The target was an S-layer homology domain-containing protein from Pontibacillus, possibly just one domain of the full protein. Its site consisted largely of loops rich in acidic residues, set around a small hydrophobic patch. The binder was a 115-residue nanobody. All structures and binding outcomes here were computed, and none was measured.

Target sequence: MKFKDFDKDDFGFKEVQDLVMKDIIHGFMDNTFKPQNKITVRQAEILLENSTDEEVEVEMEGDLTFGKLAELFVDTLDLGETGSFEENVETMKDAGIFTEVEYTANDNVPRVKFSIFLHRALNN

Starting nanobody: QVQLQESGGGLVQAGGSLRLSCAASGSISSLYYMTWYRQAPGKQREWVATMGSSGTTNYASSVEGRFTLSRDNAKNTVYLQMNSLKPEDTAVYYCNLLTIRRNYWGQGTQVTVSS

Modelled complex:
């Protein structure tokens, strides 16, 4: 697996490599991964469905924010009750998925960050 | 905390060249992706080019062959060399620094290419 824009020395490469080998996530046809690209809510749903036996249904469209990511993961992975962004962040930290608190609820989630969080969720 | 400052924009005639700089101040991670985006009035923000901390680069097809990323690690600065500029390159250019911890944006620098 080789990407033009993403190398073993870039952060998130190992996590993405594992997800690719498990057929959960894929690169683009031009052999790029686009680690910096924002991800949509719909794309996140598909990736969660590929990773679990859970059917994920969200009526919201648009770009995935950290607020929505935390809410989606807490709910889909049954980590606790969904609540405020701060409450969901604490739940994501307790689960080992979030390790830093420098994200704001309305910031968009880059593909590489989503991939890291998903990989952590699957490997506990 | 990191702050990004773009510079090097301006007015240039079609066919000309500019070099944009994105200087990062503060304590910067050794692992990052540095991206240039641009936004013309009334249009969606468009990806231009990305450099990973590994040195890998990728370019939008509209700029490939004309724009080149480079960096000076001693100055924590990434450069976008823009050659053979066209009026459609007119936009505000933003640098973005993506680290493990945070996603940082600069304030933008205006590039105007006259016909």
């Amino acid at each position: 697996m080789k990407f033009k824009d993403f190398d073993k020395d870039d952060f998130g490469f190992k996590e993405v490599q594992d997800l690719v080998m498990k057929d959960i996530i894929h690169g683009f046809m031009d052999n790029t991964f686009k680690p910096q690209n924002k991800i949509t809510v719909r794309q996140a749903e598909i990736l969660l469905e590929n990773s679990t036996d859970e059917e994920v249904e969200v009526e919201m469209e648009g770009d995935l924010t950290f607020g929505k990511l935390a809410e989606l993961f807490v709910d889909t992975l049954d980590l606790g009750e969904t609540g405020s962004f701060e409450e969901n962040v604490e739940t994501m930290k307790d689960a080992g998925i979030f390790t830093e608190v420098e994200y704001t609820a309305n910031d968009n989630v880059p593909r590489v960050k989503f991939s890291i969080f998903l990989h952590r969720a699957l490997n506990n | 905390q990191v702050q990004l400052q773009e510079s090097g924009g301006g007015l240039v005639q079609a066919g000309g060249s500019l070099r944009l700089s994105c200087a990062a101040s503060g304590s910067i991670s050794s692992l990052y992706y540095m991206t240039w985006y641009r936004q013309a009035p009334g249009k969606q923000r468009e990806w231009v080019a990305t450099m990973g901390s590994s040195g890998t680069t990728n370019y939008a097809s509209s700029v490939e062959g004309r724009f080149t990323l480079s960096r000076d690690n001693a100055k924590n600065t990434v450069y976008l060399q823009m050659n053979s500029l066209k009026p459609e390159d007119t936009a505000v250019y933003y640098c973005n620094l993506l680290t493990i911890r945070r996603n940082y944006w600069g304030q933008g620098t205006q590039v105007t290419v006259s016909s």

Residues are numbered sequentially along each chain, not by an antibody scheme. In the starting model, the nanobody's Leu31 and Tyr33 in CDR1, with Leu98 and Ile100 in CDR3, gathered around target Phe11. CDR2 laid small polar side chains against target Asp5, Asp7, Asp9, Asp10 and Gln36, while Arg101 and Arg102 in CDR3 reached target Glu102. This design was the first running best, and each candidate was built on the running best of the time.

The first candidate changed threonine 50 to aspartate, serine 53 to glycine and arginine 101 to phenylalanine. Judged against the running best, its predicted hold on the target was far looser. Thr50 had rested against target Gln36, the backbone of Ser53 had hydrogen-bonded to target Asp10, and Arg101 had formed a salt bridge with target Glu102. The variant could not be placed reliably, so its contacts were unknown. Adding a negative charge and removing a positive one may have suited the acidic surface poorly, but no single mutation could be blamed.

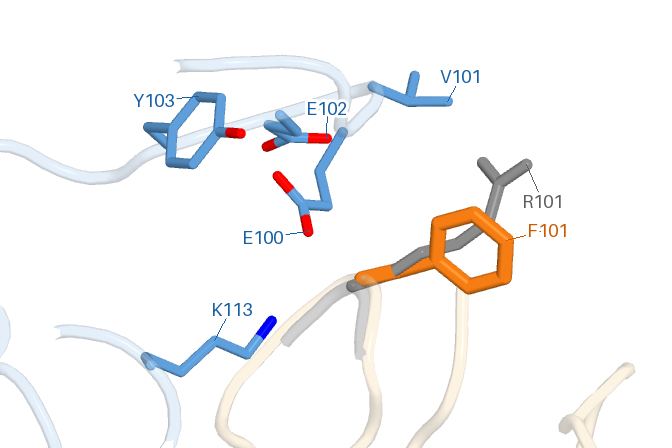
Arginine 101 to phenylalanine, with the old side chain in gray, the new one in orange, and target residues including Glu100, Glu102 and Lys113 in blue. The close-ups each come from a single predicted structure, whose polar contacts are dashed; the description keeps to bonds found in a majority of the models.

With leucine 98 to alanine alone, binding was predicted to be far poorer. This CDR3 leucine had lain against target Phe11 and Pro110, and no dependable arrangement of the complex emerged without it. Alanine's methyl group probably could not reach those rings and offered no other interaction in exchange.

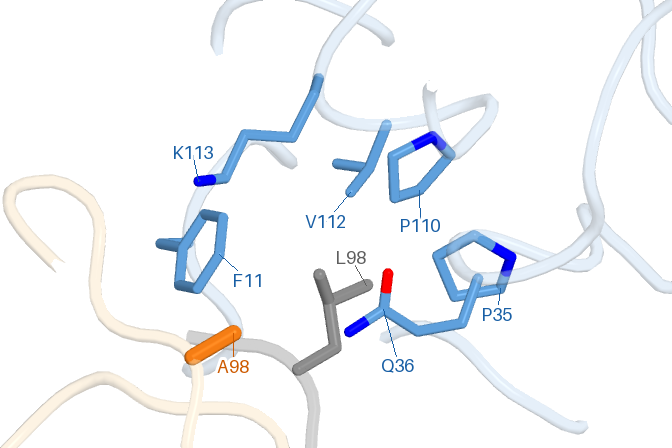
Leucine 98 to alanine, shown with target Phe11, Pro110, Val112 and Lys113.

Serine 54 to tryptophan, paired with isoleucine 100 to valine, was flagged for a large predicted affinity loss. Ser54 had sat by target Asp7 and Asp9, hydrogen-bonding to Asp10 through both side chain and backbone. Ile100 had touched target Phe11 and made a backbone hydrogen bond to Lys113. The new contacts were unresolved. A bulky indole may have crowded the aspartates, or the shorter valine may have covered Phe11 less well.

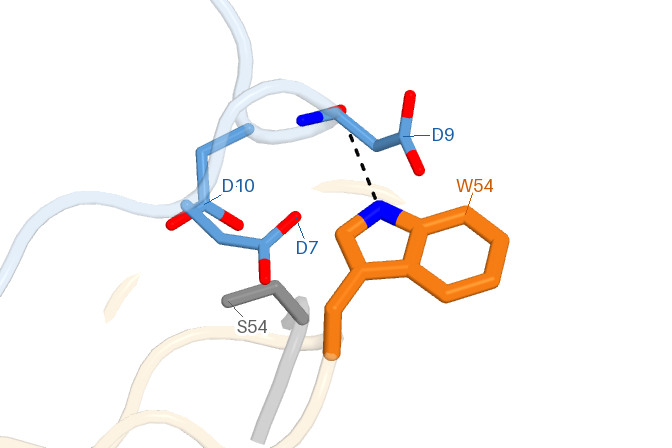
Serine 54 to tryptophan beside target Asp7, Asp9 and Asp10.

After tyrosine 33 to phenylalanine and serine 54 to arginine, computed affinity stood below that of the running best. Tyr33 had nestled among target Phe6, Asp10, Phe11 and Pro35, with a hydrogen bond to the Phe11 backbone. Both mutations removed a hydroxyl, and the variant's position on the target was uncertain. Arginine might seem a natural partner for aspartates, but its long side chain may have been unable to reproduce serine's close hydrogen bonding.

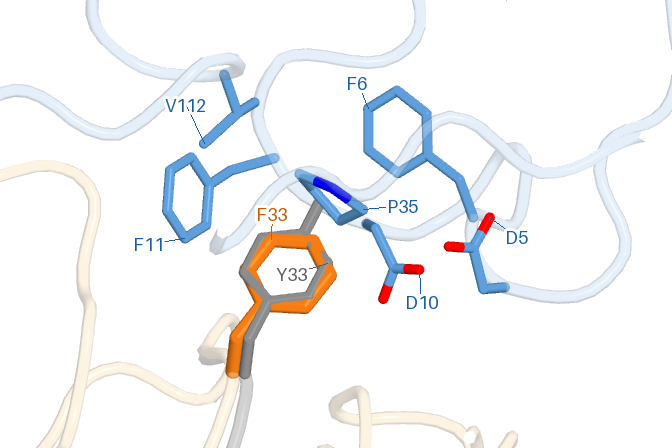
Tyrosine 33 to phenylalanine among target Phe6, Asp10, Phe11 and Pro35.

Tyrosine 33 to tryptophan with isoleucine 100 to phenylalanine was modelled as a probable impairment, and a large one. Both original residues had contacted target Phe11, one from CDR1 and the other from CDR3. Enlarging them together may have overfilled the space around that ring, although there was no trustworthy complex in which to check this.

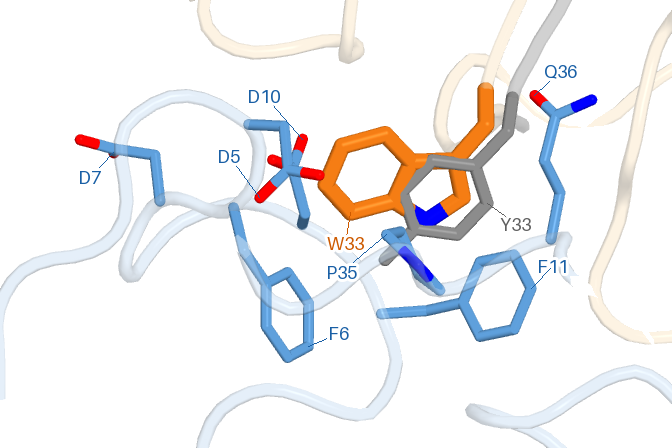
Tyrosine 33 to tryptophan, with target Phe6, Asp10, Phe11, Pro35 and Gln36.

The next candidate, tyrosine 32 to arginine, was classified in the prediction as strongly affinity-reducing. Tyr32 in CDR1 had only grazed target Phe11, yet the mutant had no well-defined placement. The contacts did not explain so large an effect. One possibility was that the tyrosine supported the shape of its own loop.

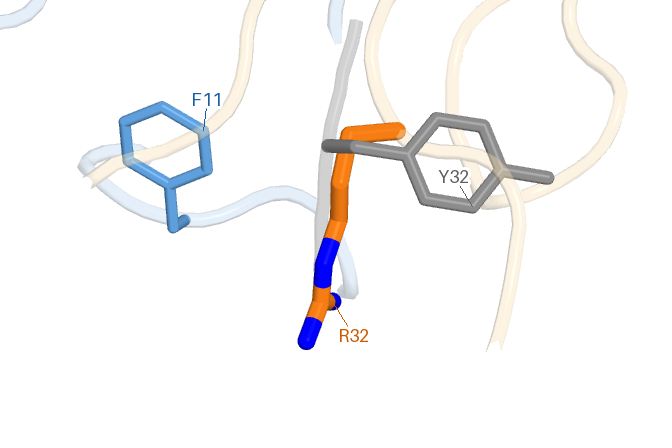
Tyrosine 32 to arginine near target Phe11.

Asparagine 58 to tyrosine and leucine 98 to methionine together gave a far looser modelled hold than the running best. Asn58 in CDR2 had touched target Asp5, and Leu98 had met target Phe11 and Pro110. Neither replacement could be located with confidence. Methionine is hydrophobic but more flexible than leucine, and tyrosine needs much more room than asparagine, so either could have disturbed the fit.

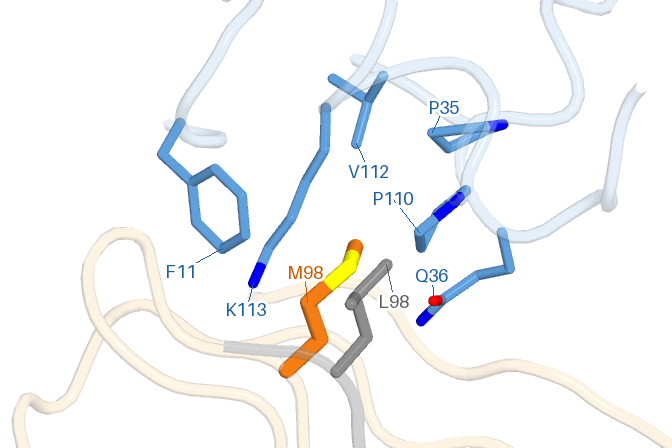
Leucine 98 to methionine, with target Phe11, Pro35, Pro110 and Lys113.

When threonine 50 to leucine, threonine 56 to tyrosine and leucine 98 to tryptophan were combined, binding was expected to be far poorer. The CDR2 threonines had lain against target Gln36 and Asp5, respectively, and Leu98 against the hydrophobic patch. No reliable binding geometry was found. Every mutation added bulk where the surfaces already met, which made crowding a plausible cause.

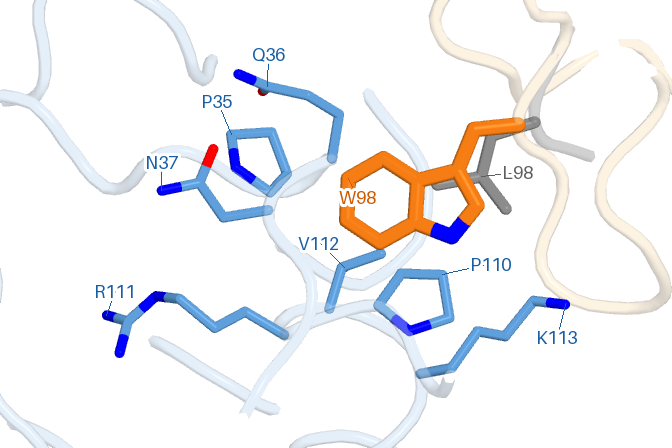
Leucine 98 to tryptophan, with the variant laid onto the earlier design's pose near target Pro35, Gln36, Pro110 and Lys113.

Tyrosine 32 to proline with tyrosine 33 to phenylalanine was flagged as leaving predicted affinity about the same. Pro32 made no steady target contact. Phe33 kept the packing against target Phe6, Asp10, Phe11 and Pro35 but lost the hydrogen bond to the Phe11 backbone. Elsewhere, Ser53 gained hydrogen bonds to target Asp10 and the Asp9 backbone, and Ser54 gained one to Asp7. In return, Ser54 gave up its Asp9 contact and its backbone bond to Asp10, and Leu31 left Phe11.

Gains and losses apparently balanced. In this combination neither the Tyr32 ring nor the Tyr33 hydroxyl was essential, which cast suspicion on the arginines introduced earlier at positions 32 and 54. The starting design remained the running best.

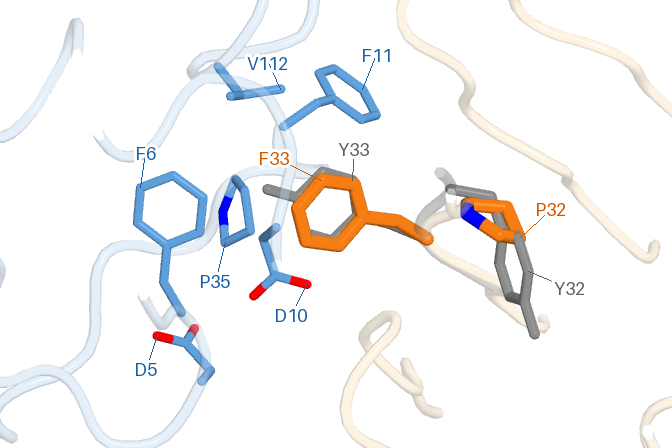
Tyrosine 33 to phenylalanine and tyrosine 32 to proline, with target Phe6, Asp10, Phe11 and Pro35.

Predicted affinity after tyrosine 33 to glycine stood far below that of the running best. Glycine removed the whole side chain that had lain among target Phe6, Phe11 and Pro35, and the complex became ill-defined. Set beside the phenylalanine result, this suggested that the ring mattered more than its hydroxyl, though glycine may also have loosened CDR1.

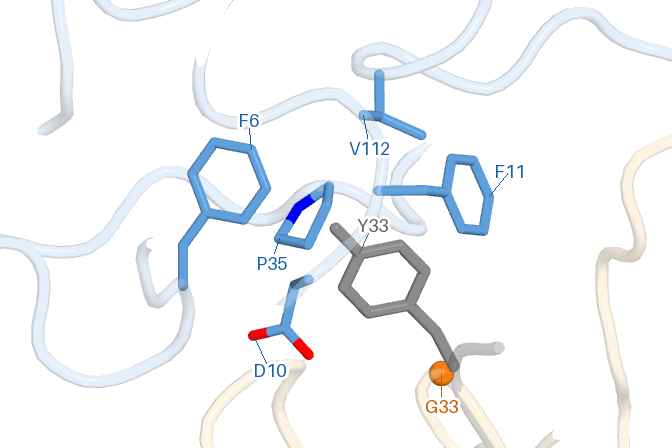
Tyrosine 33 to glycine, with the variant superimposed on the earlier design's pose beside target Phe6, Phe11 and Pro35.

Tyrosine 33 to lysine plus threonine 56 to valine came out of the calculation as a probable severe impairment. No new contacts could be assigned. Lysine could in principle have paired with target Asp10, but it lacked the flat face that tyrosine had offered Phe6 and Phe11. Valine kept threonine's shape while removing a hydroxyl beside target Asp5, which may also have contributed.

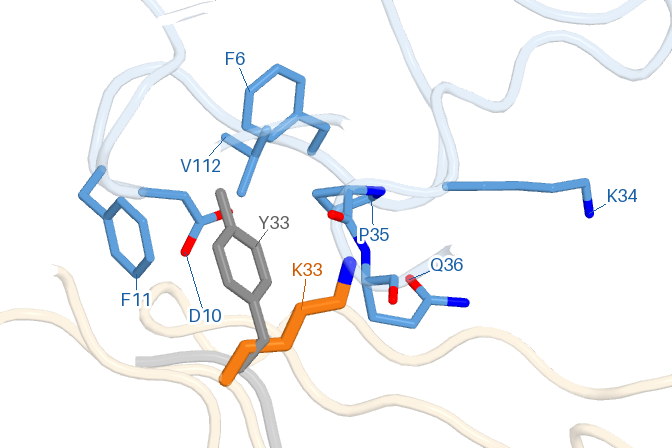
Tyrosine 33 to lysine, with the variant laid onto the earlier design's pose among target Phe6, Asp10, Phe11 and Pro35.

Glycine 52 to asparagine was classified as affinity-enhancing in the model. Gly52 in CDR2 had scarcely reached target Asp10. Asn52 packed against that residue and hydrogen-bonded both to it and to the backbone of target Asp5. A short amide evidently fitted the available space and supplied donors to an acceptor-rich loop. This seemed to outweigh the loss of the Ser53 backbone bond to Asp10, the Ser54 contact with Asp9 and the Arg102 contact with target Glu102. The candidate became the running best.

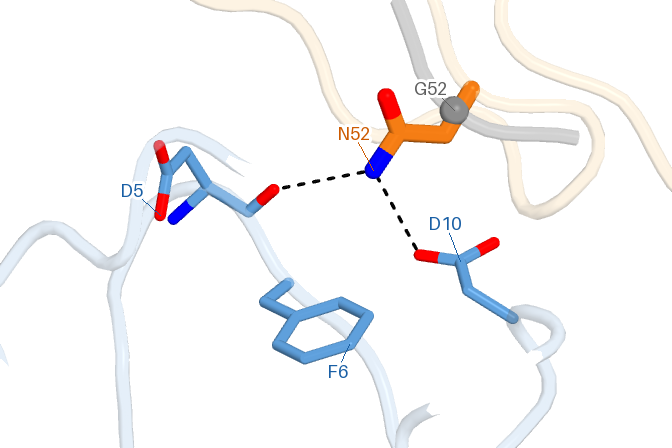
Glycine 52 to asparagine beside target Asp5, Phe6 and Asp10.

Judged against this new running best, tyrosine 33 to tryptophan alone gave a far looser predicted hold. Tyr33 had still occupied its niche among target Phe6, Asp10, Phe11 and Pro35, whereas the tryptophan variant found no convincing position. With the nanobody seated this way, the niche probably had too little room for the larger ring system.

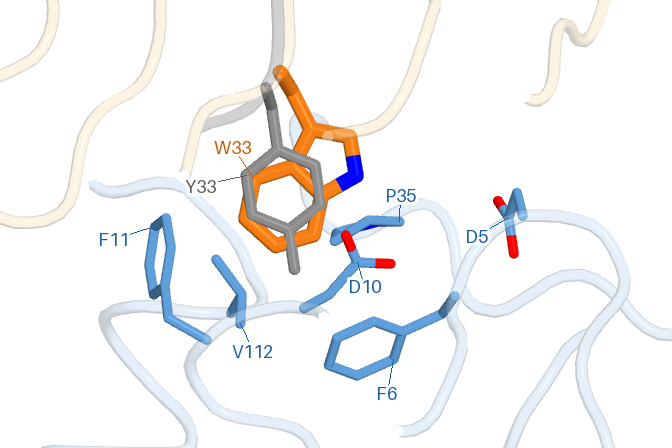
Tyrosine 33 to tryptophan, with target Phe6, Asp10, Phe11, Pro35 and Val112.

With serine 53 to asparagine, leucine 98 to glutamate and threonine 99 to aspartate, binding was predicted to be better. The nanobody shifted on the target. Position 98 exchanged its packing against target Phe11 and Pro110 for a salt bridge with Lys113. Asn53, like the serine before it, only brushed target Asp10, and position 99 stayed peripheral, skimming Phe11 and Val101 instead of Phe11 and Lys113.

The framework also gained contacts: Gln44 hydrogen-bonded to target Asn108 and the Asn106 backbone, and Arg45 formed a salt bridge with target Asp107. Meanwhile Leu31 lost target Phe11, and Tyr33 lost Phe6 and Asp10. Unlike the earlier replacements at position 98, glutamate offered a charged interaction in return for the leucine, which may have favored the new seating. Its contribution was not isolated, however, and all three mutations were carried forward.

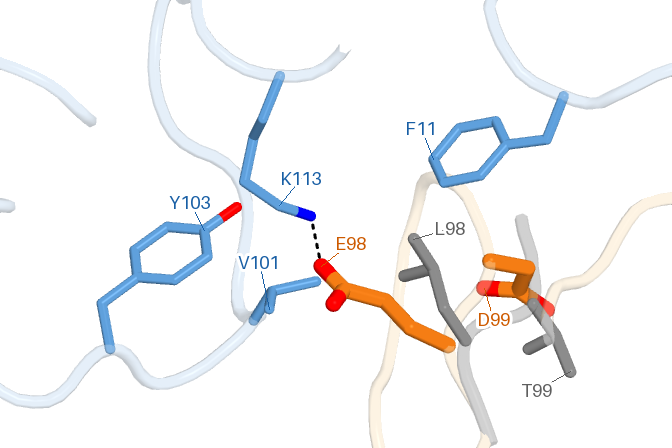
Leucine 98 to glutamate and threonine 99 to aspartate, with the old binder laid onto the new pose near target Phe11, Val101, Tyr103 and Lys113.

Tyrosine 33 to tryptophan with arginine 101 to glutamate was flagged for a predicted affinity gain. Tyr33 had by then been contacting only target Phe11. Trp33 preserved that packing and the hydrogen bond to the Phe11 backbone, and it also reached Val112, Lys113 and Ile116 on a target helix. Arg101 had been making only glancing contact with target Glu100 and Val101, whereas Glu101 formed a backbone-to-backbone hydrogen bond with Val101. Leu31 regained Phe11, and Asn53 bonded to the backbones of target Asp9 and Phe11.

The earlier shift had plausibly opened room for an indole, and it had left Arg101 with no salt bridge to lose. The shares of the two mutations could not be separated, and both entered the running best.

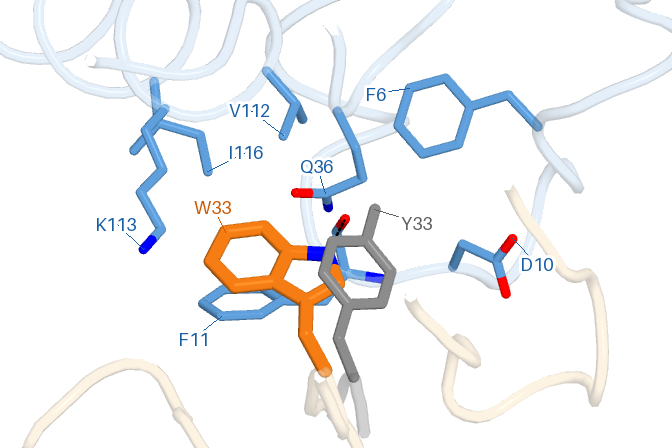
Tyrosine 33 to tryptophan, with target Phe11, Val112, Lys113 and Ile116.

After threonine 56 to serine, modelled affinity stood far below that of the running best. Thr56 in CDR2 had packed against target Asp5, while Ser56 hydrogen-bonded to Asp10 instead. Threonine's methyl group may have provided useful packing or steadied the loop, but the contacts did not account for the size of the drop. Thr56 was retained.

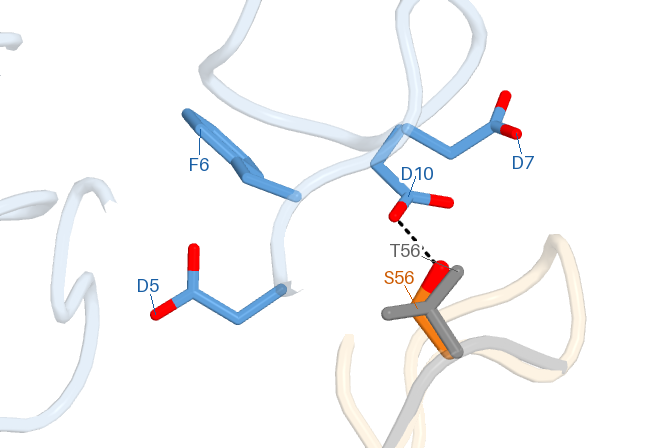
Threonine 56 to serine near target Asp5, Phe6, Asp7 and Asp10.

Asparagine 103 to phenylalanine was computed to be a probable major impairment. The nanobody's Asn103, in CDR3, had leaned on target Val101 and hydrogen-bonded to the backbone of target Glu102. The mutant could not be positioned with any certainty. A phenyl ring cannot replace an amide's hydrogen bonding, and it may have been too large to lie so near the target backbone. The mutation was dropped.

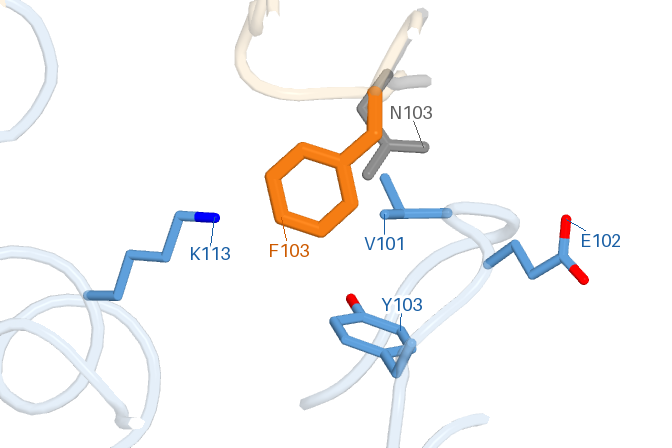
Asparagine 103 to phenylalanine beside target Val101, Glu102, Tyr103 and Lys113.

The best design overall carried tyrosine 33 to tryptophan, glycine 52 to asparagine, serine 53 to asparagine, leucine 98 to glutamate, threonine 99 to aspartate and arginine 101 to glutamate. It was predicted to bind far better than the starting nanobody, and its interface was modelled with confidence.

Final nanobody: QVQLQESGGGLVQAGGSLRLSCAASGSISSLYWMTWYRQAPGKQREWVATMNNSGTTNYASSVEGRFTLSRDNAKNTVYLQMNSLKPEDTAVYYCNLEDIERNYWGQGTQVTVSS

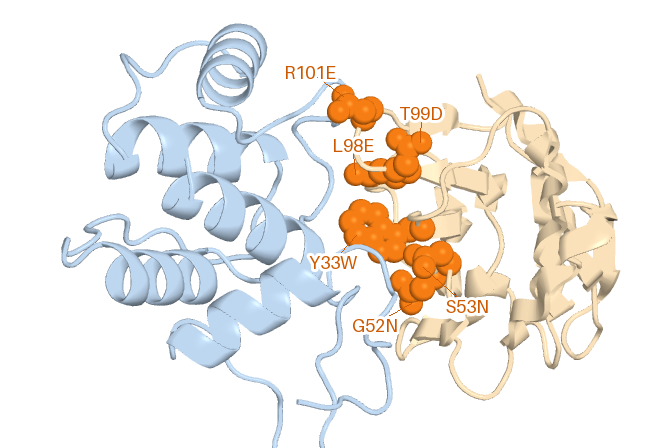
The whole final complex, with the target in pale blue, the binder in pale orange and the side chains that differ from the start as orange spheres.

Taken together, the predictions favored a binder that surrounded target Phe11 with hydrophobic side chains: Leu31, Ile100 and an aromatic ring at position 33. Tyrosine or phenylalanine served in the original seating. Tryptophan was favored only after the shift, alongside Glu101, when it could reach the target helix. Against the target's aspartate-rich loop, the models preferred compact polar residues in CDR2, namely Asn52, Asn53, Ser54, Thr56 and Asn58. Of these, Asn52 was the one gain traced to a single mutation.

In CDR3, the favored design paired Glu98 with target Lys113 and Tyr103, while Ile100, Glu101 and Asn103 hydrogen-bonded along the target stretch from Thr99 to Glu102. Framework Gln44 and Arg45 extended the polar contacts to target Thr104 and Asn106 through Asn108, and the binder's Trp47 and Thr50 covered target Gln36.

The predictions disfavored losing the ring at position 33, as well as arginine at 32, serine at 56, alanine at 98 and phenylalanine at 103. Combinations that put bulky side chains into CDR2 also fared poorly. Each preference belonged to the seating in which it was tested, so a side chain rejected in one geometry could still be worth trying once the binder had moved.